# Computed effects of residue replacements in a minibinder against an RHS repeat domain-containing protein

The target is an RHS repeat domain-containing protein from *Escherichia coli*.

Target sequence: MGRKTAYEYNDEGDIWHVALPGGYSLYYDYNDAGQLTRLTLPGDQVWQWDYDDKGSMVCLTDPQGRKQQFSYCAQGDLLARIMPGGATWRWSHDAPGNRERSRNAAFLY

Starting sequence of the 78-residue minibinder: QTLREELEAAINALAEYLANKNYKEKDKEEIEEVIEVLKKAIDDEELKSELEELKQDFQTNPGIKSFPAFIAFIAKLQ

The predicted pose of the binder on its target:
């Protein structure tokens, strides 16, 4: 017999609640643009996504409140990802017709 | 323990996918790598079949459409 997981959908057709075997639940919250803003896992383990007014994700917050931050240029291209410990990934677009992903980490212990 | 690590990996992969709009193909590959690791760890044939369906959904409609179901799958592997 397969396990039963029940999916519930909101009026927009997106999953908002999942009932897992054993009585556990997952909850998904979305903003008006349809972007995921919150995931609630069993044990009240909450993950949060924040977006700027252009729709770009600017922050990810884990259940302990630790934050990853993201910055973008005016054209919407990712410039930096800053980890909770301060380690930073950077992207550059320094050559015409060439876009590359690079990592410039200042990893702090 | 394993569940927490897999969930964190999947959530971070989604964050990279959402942040790297110009590099979507590489980010899809990262999520697919998590799926392959899970497939190797699962012995239950029904779970393997379900995970293969999730992989196909992710390859077709990556990101927001597939993420809720994928996280629910990982969570039930308790």
């Amino acid at each position: 017999m397969g396990r039963k997981t029940a999916y519930e959908y909101n009026d927009e057709g997106d999953i908002w609640h999942v009932a897992l075997p054993g009585g556990y639940s997952l909850y998904y919250d979305y903003n008006d643009a349809g972007q995921l803003t919150r995931l609630t896992l069993p044990g009240d383990q909450v993950w949060q996504w924040d977006y700027d007014d252009k729709g770009s994700m600017v922050c990810l917050t884990d259940p302990q409140g630790r934050k990853q931050q993201f910055s973008y240029c005016a054209q919407g291209d990712l410039l930096a990802r800053i980890m909770p410990g301060g380690a930073t990934w950077r992207w550059s677009h320094d050559a015409p017709g060439n876009r590359e992903r690079s990592r410039n980490a200042a990893f702090l212990y | 323990q394993t569940l927490r690590e897999e969930l964190e990996a999947a959530i971070n992969a989604l964050a990279e996918y959402l942040a790297n709009k110009n590099y979507k193909e590489k980010d899809k590959e990262e999520i697919e790598e998590v799926i392959e690791v899970l497939k190797k760890a699962i012995d239950d044939e029904e779970l393997k079949s379900e995970l293969e369906e999730l992989k196909q959904d992710f390859q077709t409609n990556p990101g927001i459409k597939s993420f809720p179901a994928f996280i629910a799958f990982i969570a039930k592997l308790q």

All structures and binding outcomes below are computed from models, and none has been tested by experiment.

## L47D

The starting sequence serves as the first working design. This step replaces Leu47, in helix 3 of the binder, with aspartate. Leu47 makes no steady contact with the target. In the L47D variant, recognition of the target is predicted to be much poorer, and the working design stays unchanged. The model settles on no reliable placement for the variant, so no new contacts can be read. The old contacts do not explain the loss; possibly a charge in place of a greasy side chain disturbs the binder's own packing.

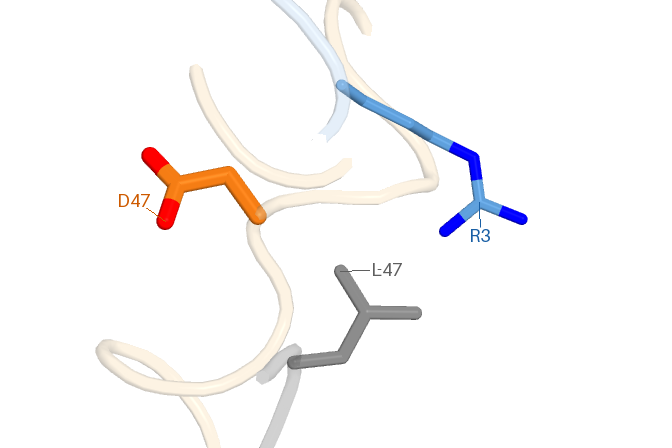
Close-up of L47D laid onto the earlier design's pose, with the old side chain in gray, the new one in orange and target residue Arg3 in blue. Throughout, dashed lines are the polar contacts of just the one model drawn; some don't hold up in repeat predictions, and the text doesn't count them.

## E16Q and D44Q

Two replacements come together here. Glu16, in helix 1, packs against the target's Arg81 and forms a salt bridge with it. Asp44, in a loop, has no steady target contact. For the E16Q, D44Q variant, the interface with the target is predicted to bind far worse, and neither replacement is kept. No trustworthy pose emerges. Glutamine is polar but uncharged, so it cannot maintain the salt bridge to Arg81, which may contribute to the loss. The share due to D44Q remains unknown.

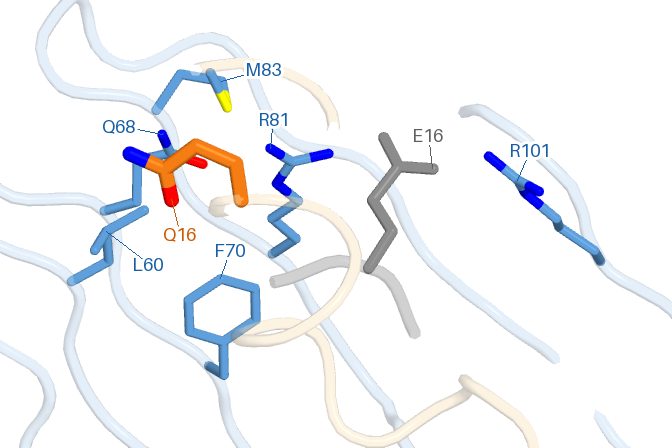
Close-up of E16Q laid onto the earlier design's pose, with target residues including Gln68, Phe70, Arg81 and Arg101.

## P62V

Pro62 lies in a binder loop, away from any steady target contact, and this step replaces it with valine. Against the target, the P62V variant is predicted to perform far worse than the working design, which is retained. The variant has no dependable modeled pose, and the contacts offer no explanation. Proline is more rigid than valine, so the loop may lose some of its shape, but this is only an inference.

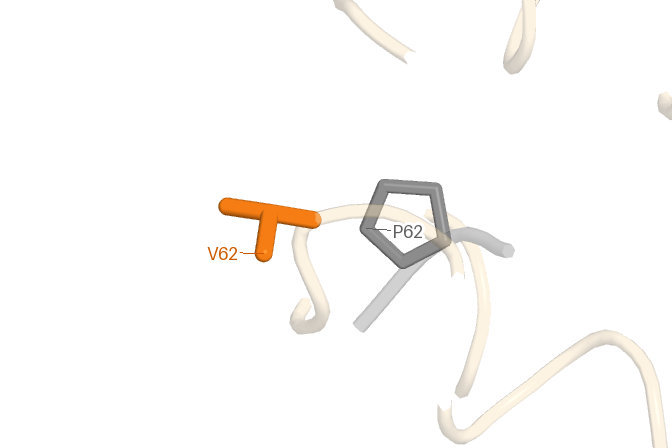
Close-up of P62V laid onto the earlier design's pose, where no target residue is close enough to be drawn.

## L14I

Leu14, in helix 1, packs against Trp49 on a strand of the target. Isoleucine has the same size and is similarly greasy, but it branches at a different point. The L14I form of the binder is predicted to grip the target less tightly, and Leu14 stays. The model again gives no pose firm enough to show what Ile14 touches. Since size and polarity hardly change, the difference in side-chain shape may be what matters beside Trp49.

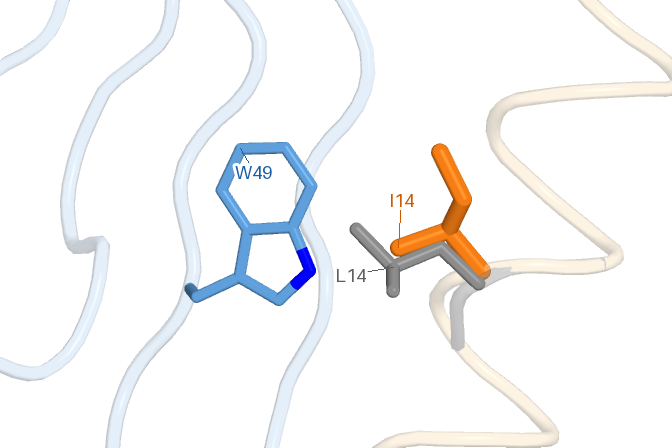
Close-up of L14I, with target residue Trp49.

## I11M and E46S

Ile11, in helix 1, sits among four greasy or aromatic target residues: Leu39, Trp47, Trp49 and Leu60. Glu46, in helix 3, makes only marginal contact with the target's Gly2. This step replaces them with methionine and serine. In the I11M, E46S variant, recognition of the target is predicted to be much poorer, and both original residues remain. Without a reliable pose, the new contacts are unknown. Methionine is also greasy but longer and more flexible, so it may fill the space around Ile11 less well. The pair does not show which replacement does the harm.

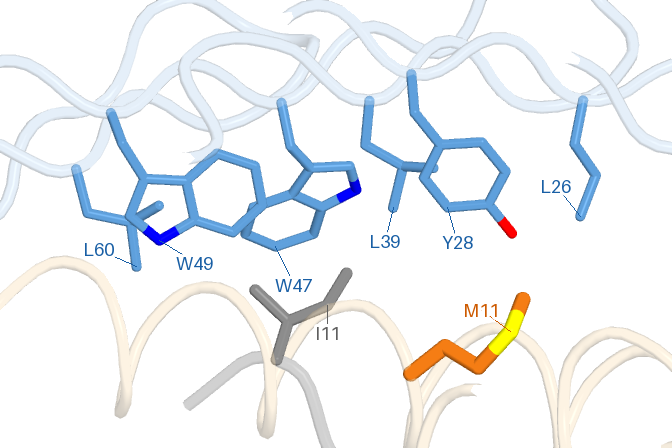
Close-up of I11M laid onto the earlier design's pose, with target residues including Leu39, Trp47, Trp49 and Leu60.

## F67M and I71F

Both replacements fall in helix 4. Phe67 packs against the target's Leu36, and Ile71 against its Leu39. Methionine takes the first position and phenylalanine the second. For the F67M, I71F variant, the interface with the target is predicted to bind far worse, so the working design is unchanged. The modeled pose is too uncertain to supply new contacts. Both positions stay greasy, which suggests that the size and shape of the side chains matter here, although the two effects cannot be separated.

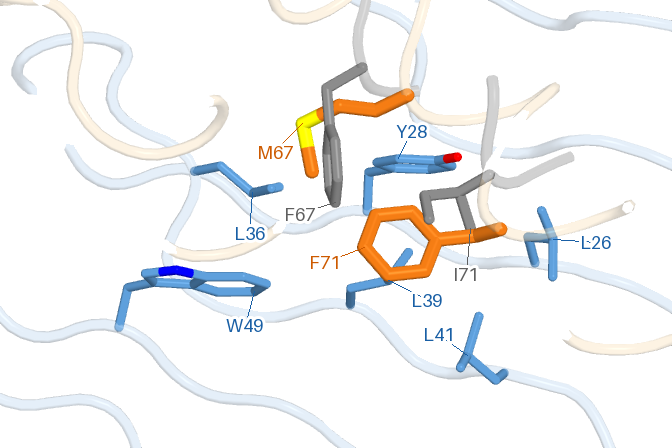
Close-up of I71F and F67M, with target residues including Leu36, Leu39, Leu41 and Trp49.

## N12Q and A75V

Asn12, in helix 1, hydrogen-bonds to Gln68 and Arg81 of the target. Ala75, in helix 4, packs against Leu26. The replacements are glutamine and valine. Against the target, the N12Q, A75V variant is predicted to perform better than the working design, and both replacements are carried forward. Gln12 keeps the hydrogen bond to Gln68 but not the one to Arg81. Val75 packs on Leu20, Leu26 and Pro42, a gain that fits its larger greasy side chain. Elsewhere, Leu18 now packs on Trp49, Ala69 on Tyr7, and Asp27 forms a salt bridge with Arg99. The improvement belongs to the pair, since neither replacement is modeled alone.

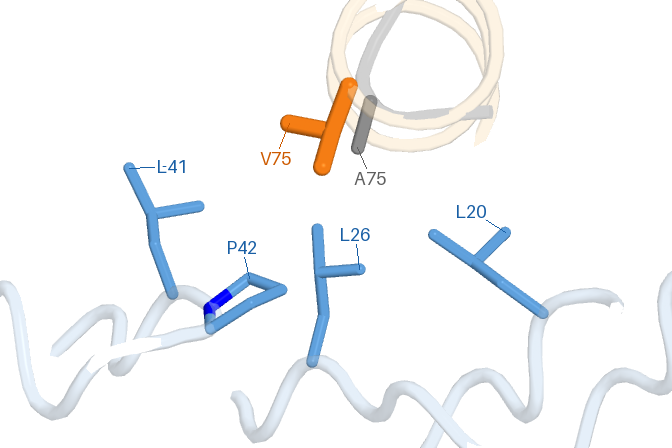
Close-up of A75V, with target residues Leu20, Leu26, Leu41 and Pro42.

## P68Q and A69K

These neighbors lie in helix 4. Pro68 packs on the target's Ile15 and Tyr28, and its backbone hydrogen-bonds to Tyr28. Ala69 packs on Tyr7. They become glutamine and lysine. The P68Q, A69K form of the binder is predicted to grip the target far more tightly, and both replacements join the working design. Gln68 still packs on Ile15 and Tyr28, and now hydrogen-bonds to Tyr30. Lys69 remains against Tyr7. Nearby, Lys65 exchanges its salt bridge with Asp14 for a hydrogen bond to the backbone of Gly13 and packing on Ile15. The salt bridge between Asp27 and Arg99 disappears, as does Ala72's packing on Val18. Polar side chains that can also pack seem to suit this tyrosine-rich patch, though the credit cannot be divided.

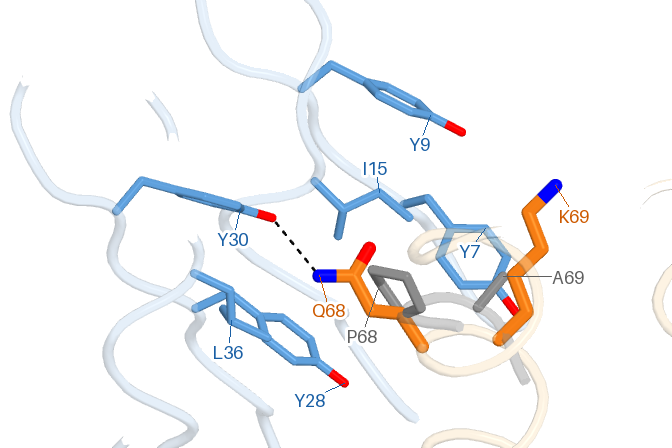
Close-up of P68Q and A69K, with target residues including Tyr7, Ile15, Tyr28 and Tyr30.

## R4Q

Arg4, near the start of helix 1, has no steady contact with the target. Glutamine removes its positive charge. In the R4Q variant, recognition of the target is predicted to be better, and Gln4 is carried forward. The new side chain makes no steady contact either. Two salt bridges appear elsewhere, between Asp27 and Arg99 and between Glu30 and Arg101. One possible reason is that the target presents several arginines around this interface, so a binder with one positive charge fewer is repelled less.

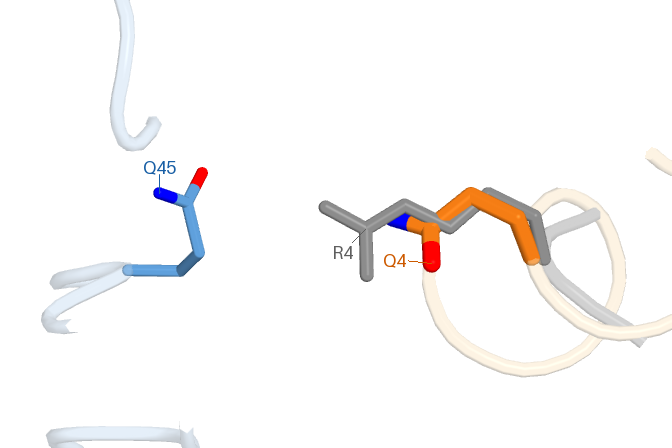
Close-up of R4Q, with target residue Gln45.

## A15M

Ala15, in helix 1, lies only at the edge of contact with Trp49, Met57, Leu60 and Phe70. Methionine is much larger. For the A15M variant, the interface with the target is predicted to bind worse, and Ala15 stays. Met15 packs on Leu39, Trp47, Trp49 and Leu60, and its backbone hydrogen-bonds to Trp49, but the whole pose shifts. Ile11 loses Leu39 and Trp49, and Glu8 loses Trp47. The larger side chain probably gains its contacts by displacing neighbors that were already well placed.

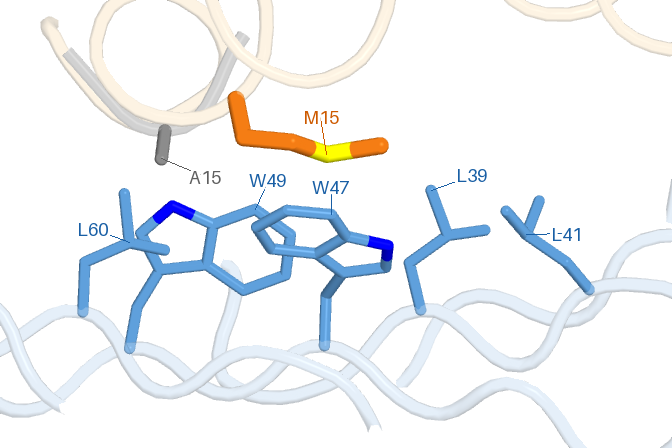
Close-up of A15M with the old binder laid onto the new pose, and target residues including Leu39, Trp47, Trp49 and Leu60.

## A19P

Ala19, in helix 1, packs against the target's Phe70 and Leu78. This step puts proline there. Against the target, the A19P variant is predicted to perform far worse than the working design, so alanine is retained. Pro19 packs on Leu36 and Trp49 instead. Leu14 loses Trp49, Asn22 loses its hydrogen bond to Asp77, and Glu30 loses its salt bridge with Arg101. Proline fits poorly within a helix, which may explain why contacts change along the binder.

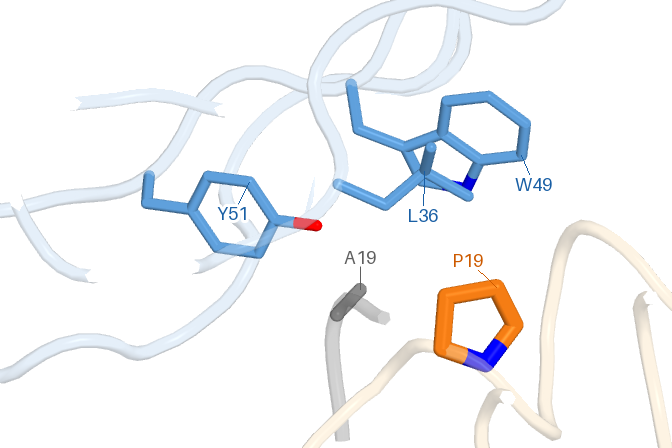
Close-up of A19P with the old binder laid onto the new pose, and target residues Leu36, Trp49 and Tyr51.

## E30A

Glu30, in helix 2, forms a salt bridge with the target's Arg101. Alanine removes the charge and most of the side chain. The E30A form of the binder is predicted to grip the target about as tightly as before; with no gain, the working design keeps Glu30. Ala30 has no steady target contact. This salt bridge therefore seems to add little to the predicted binding, perhaps because charged groups also interact well with water.

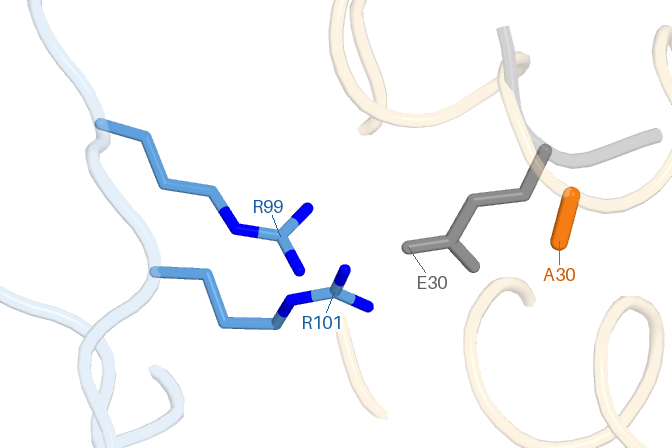
Close-up of E30A, with target residues Arg99 and Arg101.

## E8P

Glu8, in helix 1, packs against the target's Trp47. Proline shortens the side chain and removes its charge. In the E8P variant, recognition of the target is predicted to be poorer, and Glu8 remains. Pro8 has only slight contact with Trp47, and the salt bridge between Asp27 and Arg99 is lost. The smaller side chain probably covers less of the tryptophan.

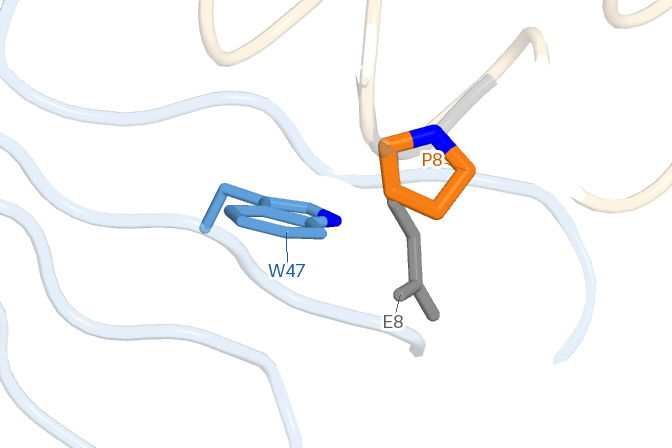
Close-up of E8P, with target residue Trp47.

## L7Y and E8Q

Leu7, in helix 1, makes slight contact with the target's Leu41, while its neighbor Glu8 packs on Trp47. Tyrosine and glutamine replace them. For the L7Y, E8Q variant, the interface with the target is predicted to bind worse, and neither replacement is kept. Tyr7 of the binder packs on Leu41, Gln8 stays on Trp47, and Ala72 regains Val18. Glu30 loses its salt bridge with Arg101, a contact whose removal in E30A has little predicted effect. The contacts thus leave the result largely unexplained, and the two replacements cannot be told apart.

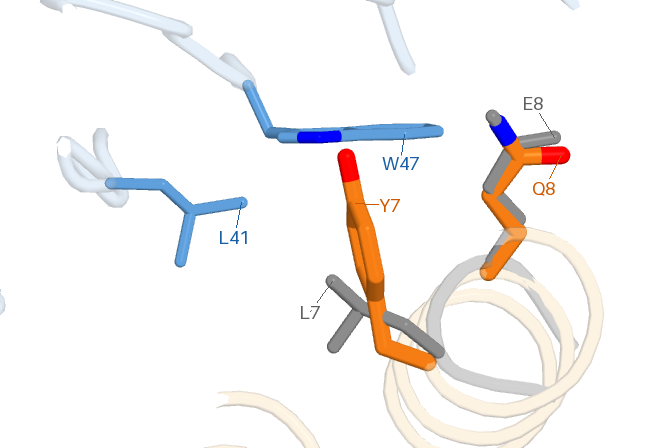
Close-up of L7Y and E8Q, with target residues Leu41 and Trp47.

## L14W

Leu14 now packs on Leu36 as well as Trp49. This step substitutes the larger, aromatic tryptophan. Against the target, the L14W variant is predicted to perform far worse than the working design, and leucine stays. Trp14 keeps Trp49 but not Leu36. Ile11 loses Leu39 and Trp49, and Lys65 loses Tyr9, while Gln12 gains a hydrogen bond to Arg81 and Lys21 one to Ser56. Tryptophan is probably too bulky for this position, and the new polar contacts do not compensate.

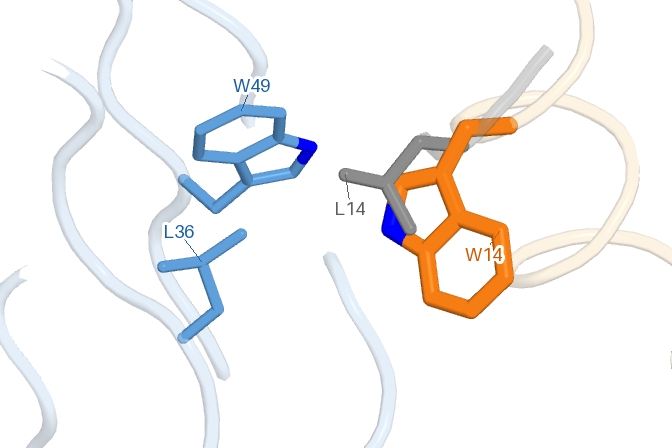
Close-up of L14W, with target residues Leu36 and Trp49.

## N20Y and A72Y

Asn20, in a loop, lies at the edge of Leu78 and Trp91. Ala72, in helix 4, lightly meets Tyr7, Val18, Leu20 and Leu26. Both become tyrosine. The N20Y, A72Y form of the binder is predicted to grip the target far less tightly, and both originals are retained. The new tyrosines pack firmly on those same target residues, and Ile71 gains Leu39. However, Asn22 loses its hydrogen bond to Asp77, and Lys65 loses Tyr9. Added bulk may strain the surrounding fit, but the pair does not reveal where.

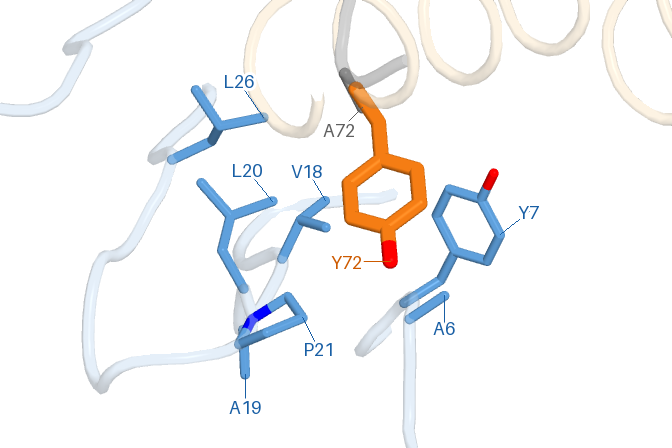
Close-up of A72Y, with target residues including Tyr7, Val18, Leu20 and Leu26.

## L18H and K69G

Leu18, in helix 1, packs on Trp49, and Lys69, in helix 4, packs on Tyr7. Histidine and glycine replace them. In the L18H, K69G variant, recognition of the target is predicted to be much poorer, and the working design is unchanged. His18 turns up against Met57, Gly69 has little contact with Tyr7, and both Asn22–Asp77 and Asp27–Arg99 are lost. A more polar side chain at 18 and a missing one at 69 could each weaken the packing; their shares are unknown.

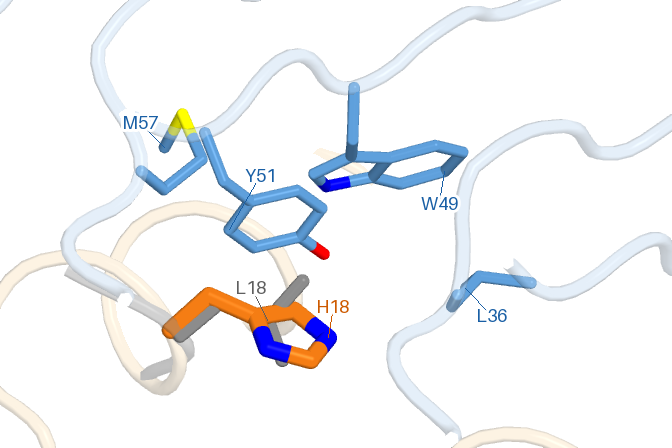
Close-up of L18H, with target residues Leu36, Trp49, Tyr51 and Met57.

## The final design

The best design overall carries R4Q, N12Q, P68Q, A69K and A75V, and is predicted to bind far better than the starting sequence.

Final binder sequence: QTLQEELEAAIQALAEYLANKNYKEKDKEEIEEVIEVLKKAIDDEELKSELEELKQDFQTNPGIKSFQKFIAFIVKLQ

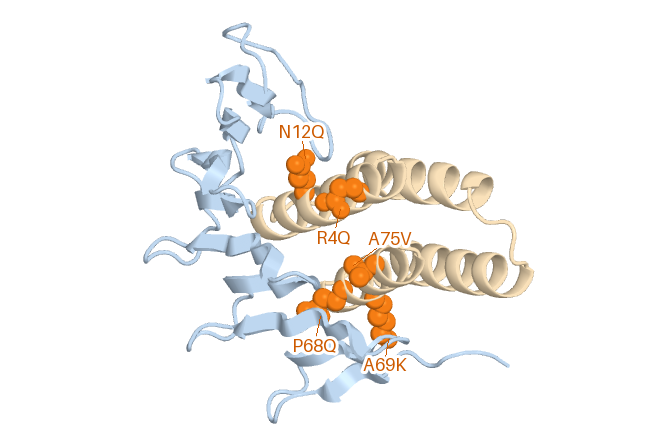
The whole final complex, with the target in pale blue, the binder in pale orange and the side chains that differ from the start as orange spheres.

## What this target wants from a binder

The predictions favor a greasy ridge on helix 1, with Ile11, Leu14 and Leu18 facing Leu36, Leu39, Trp47 and Trp49 of the target. Position 14 has the clearest evidence: both isoleucine and tryptophan are predicted to be worse than leucine. The cases for Ile11 and Leu18 rest on paired replacements. Small residues suit positions 15 and 19, where methionine and proline respectively are unfavorable.

On helix 4, the favored set is Gln68 and Lys69 against the target's tyrosines, with Val75 against Leu20, Leu26 and Pro42. These choices also come from pairs, so their separate worth is uncertain.

Negative charge suits the side facing Arg81, Arg99 and Arg101, with Glu16 the likeliest contributor, while Glu30 appears dispensable. Glu8 is best left alone beside Trp47. Removing the positive charge at position 4 is predicted to help even without direct contact.

The predictions advise against adding bulk merely to gain contacts, as A15M and L14W show, and against proline within helix 1. Positions away from the target also need care: L47D and P62V are both predicted to be costly, though neither original residue steadily touches it.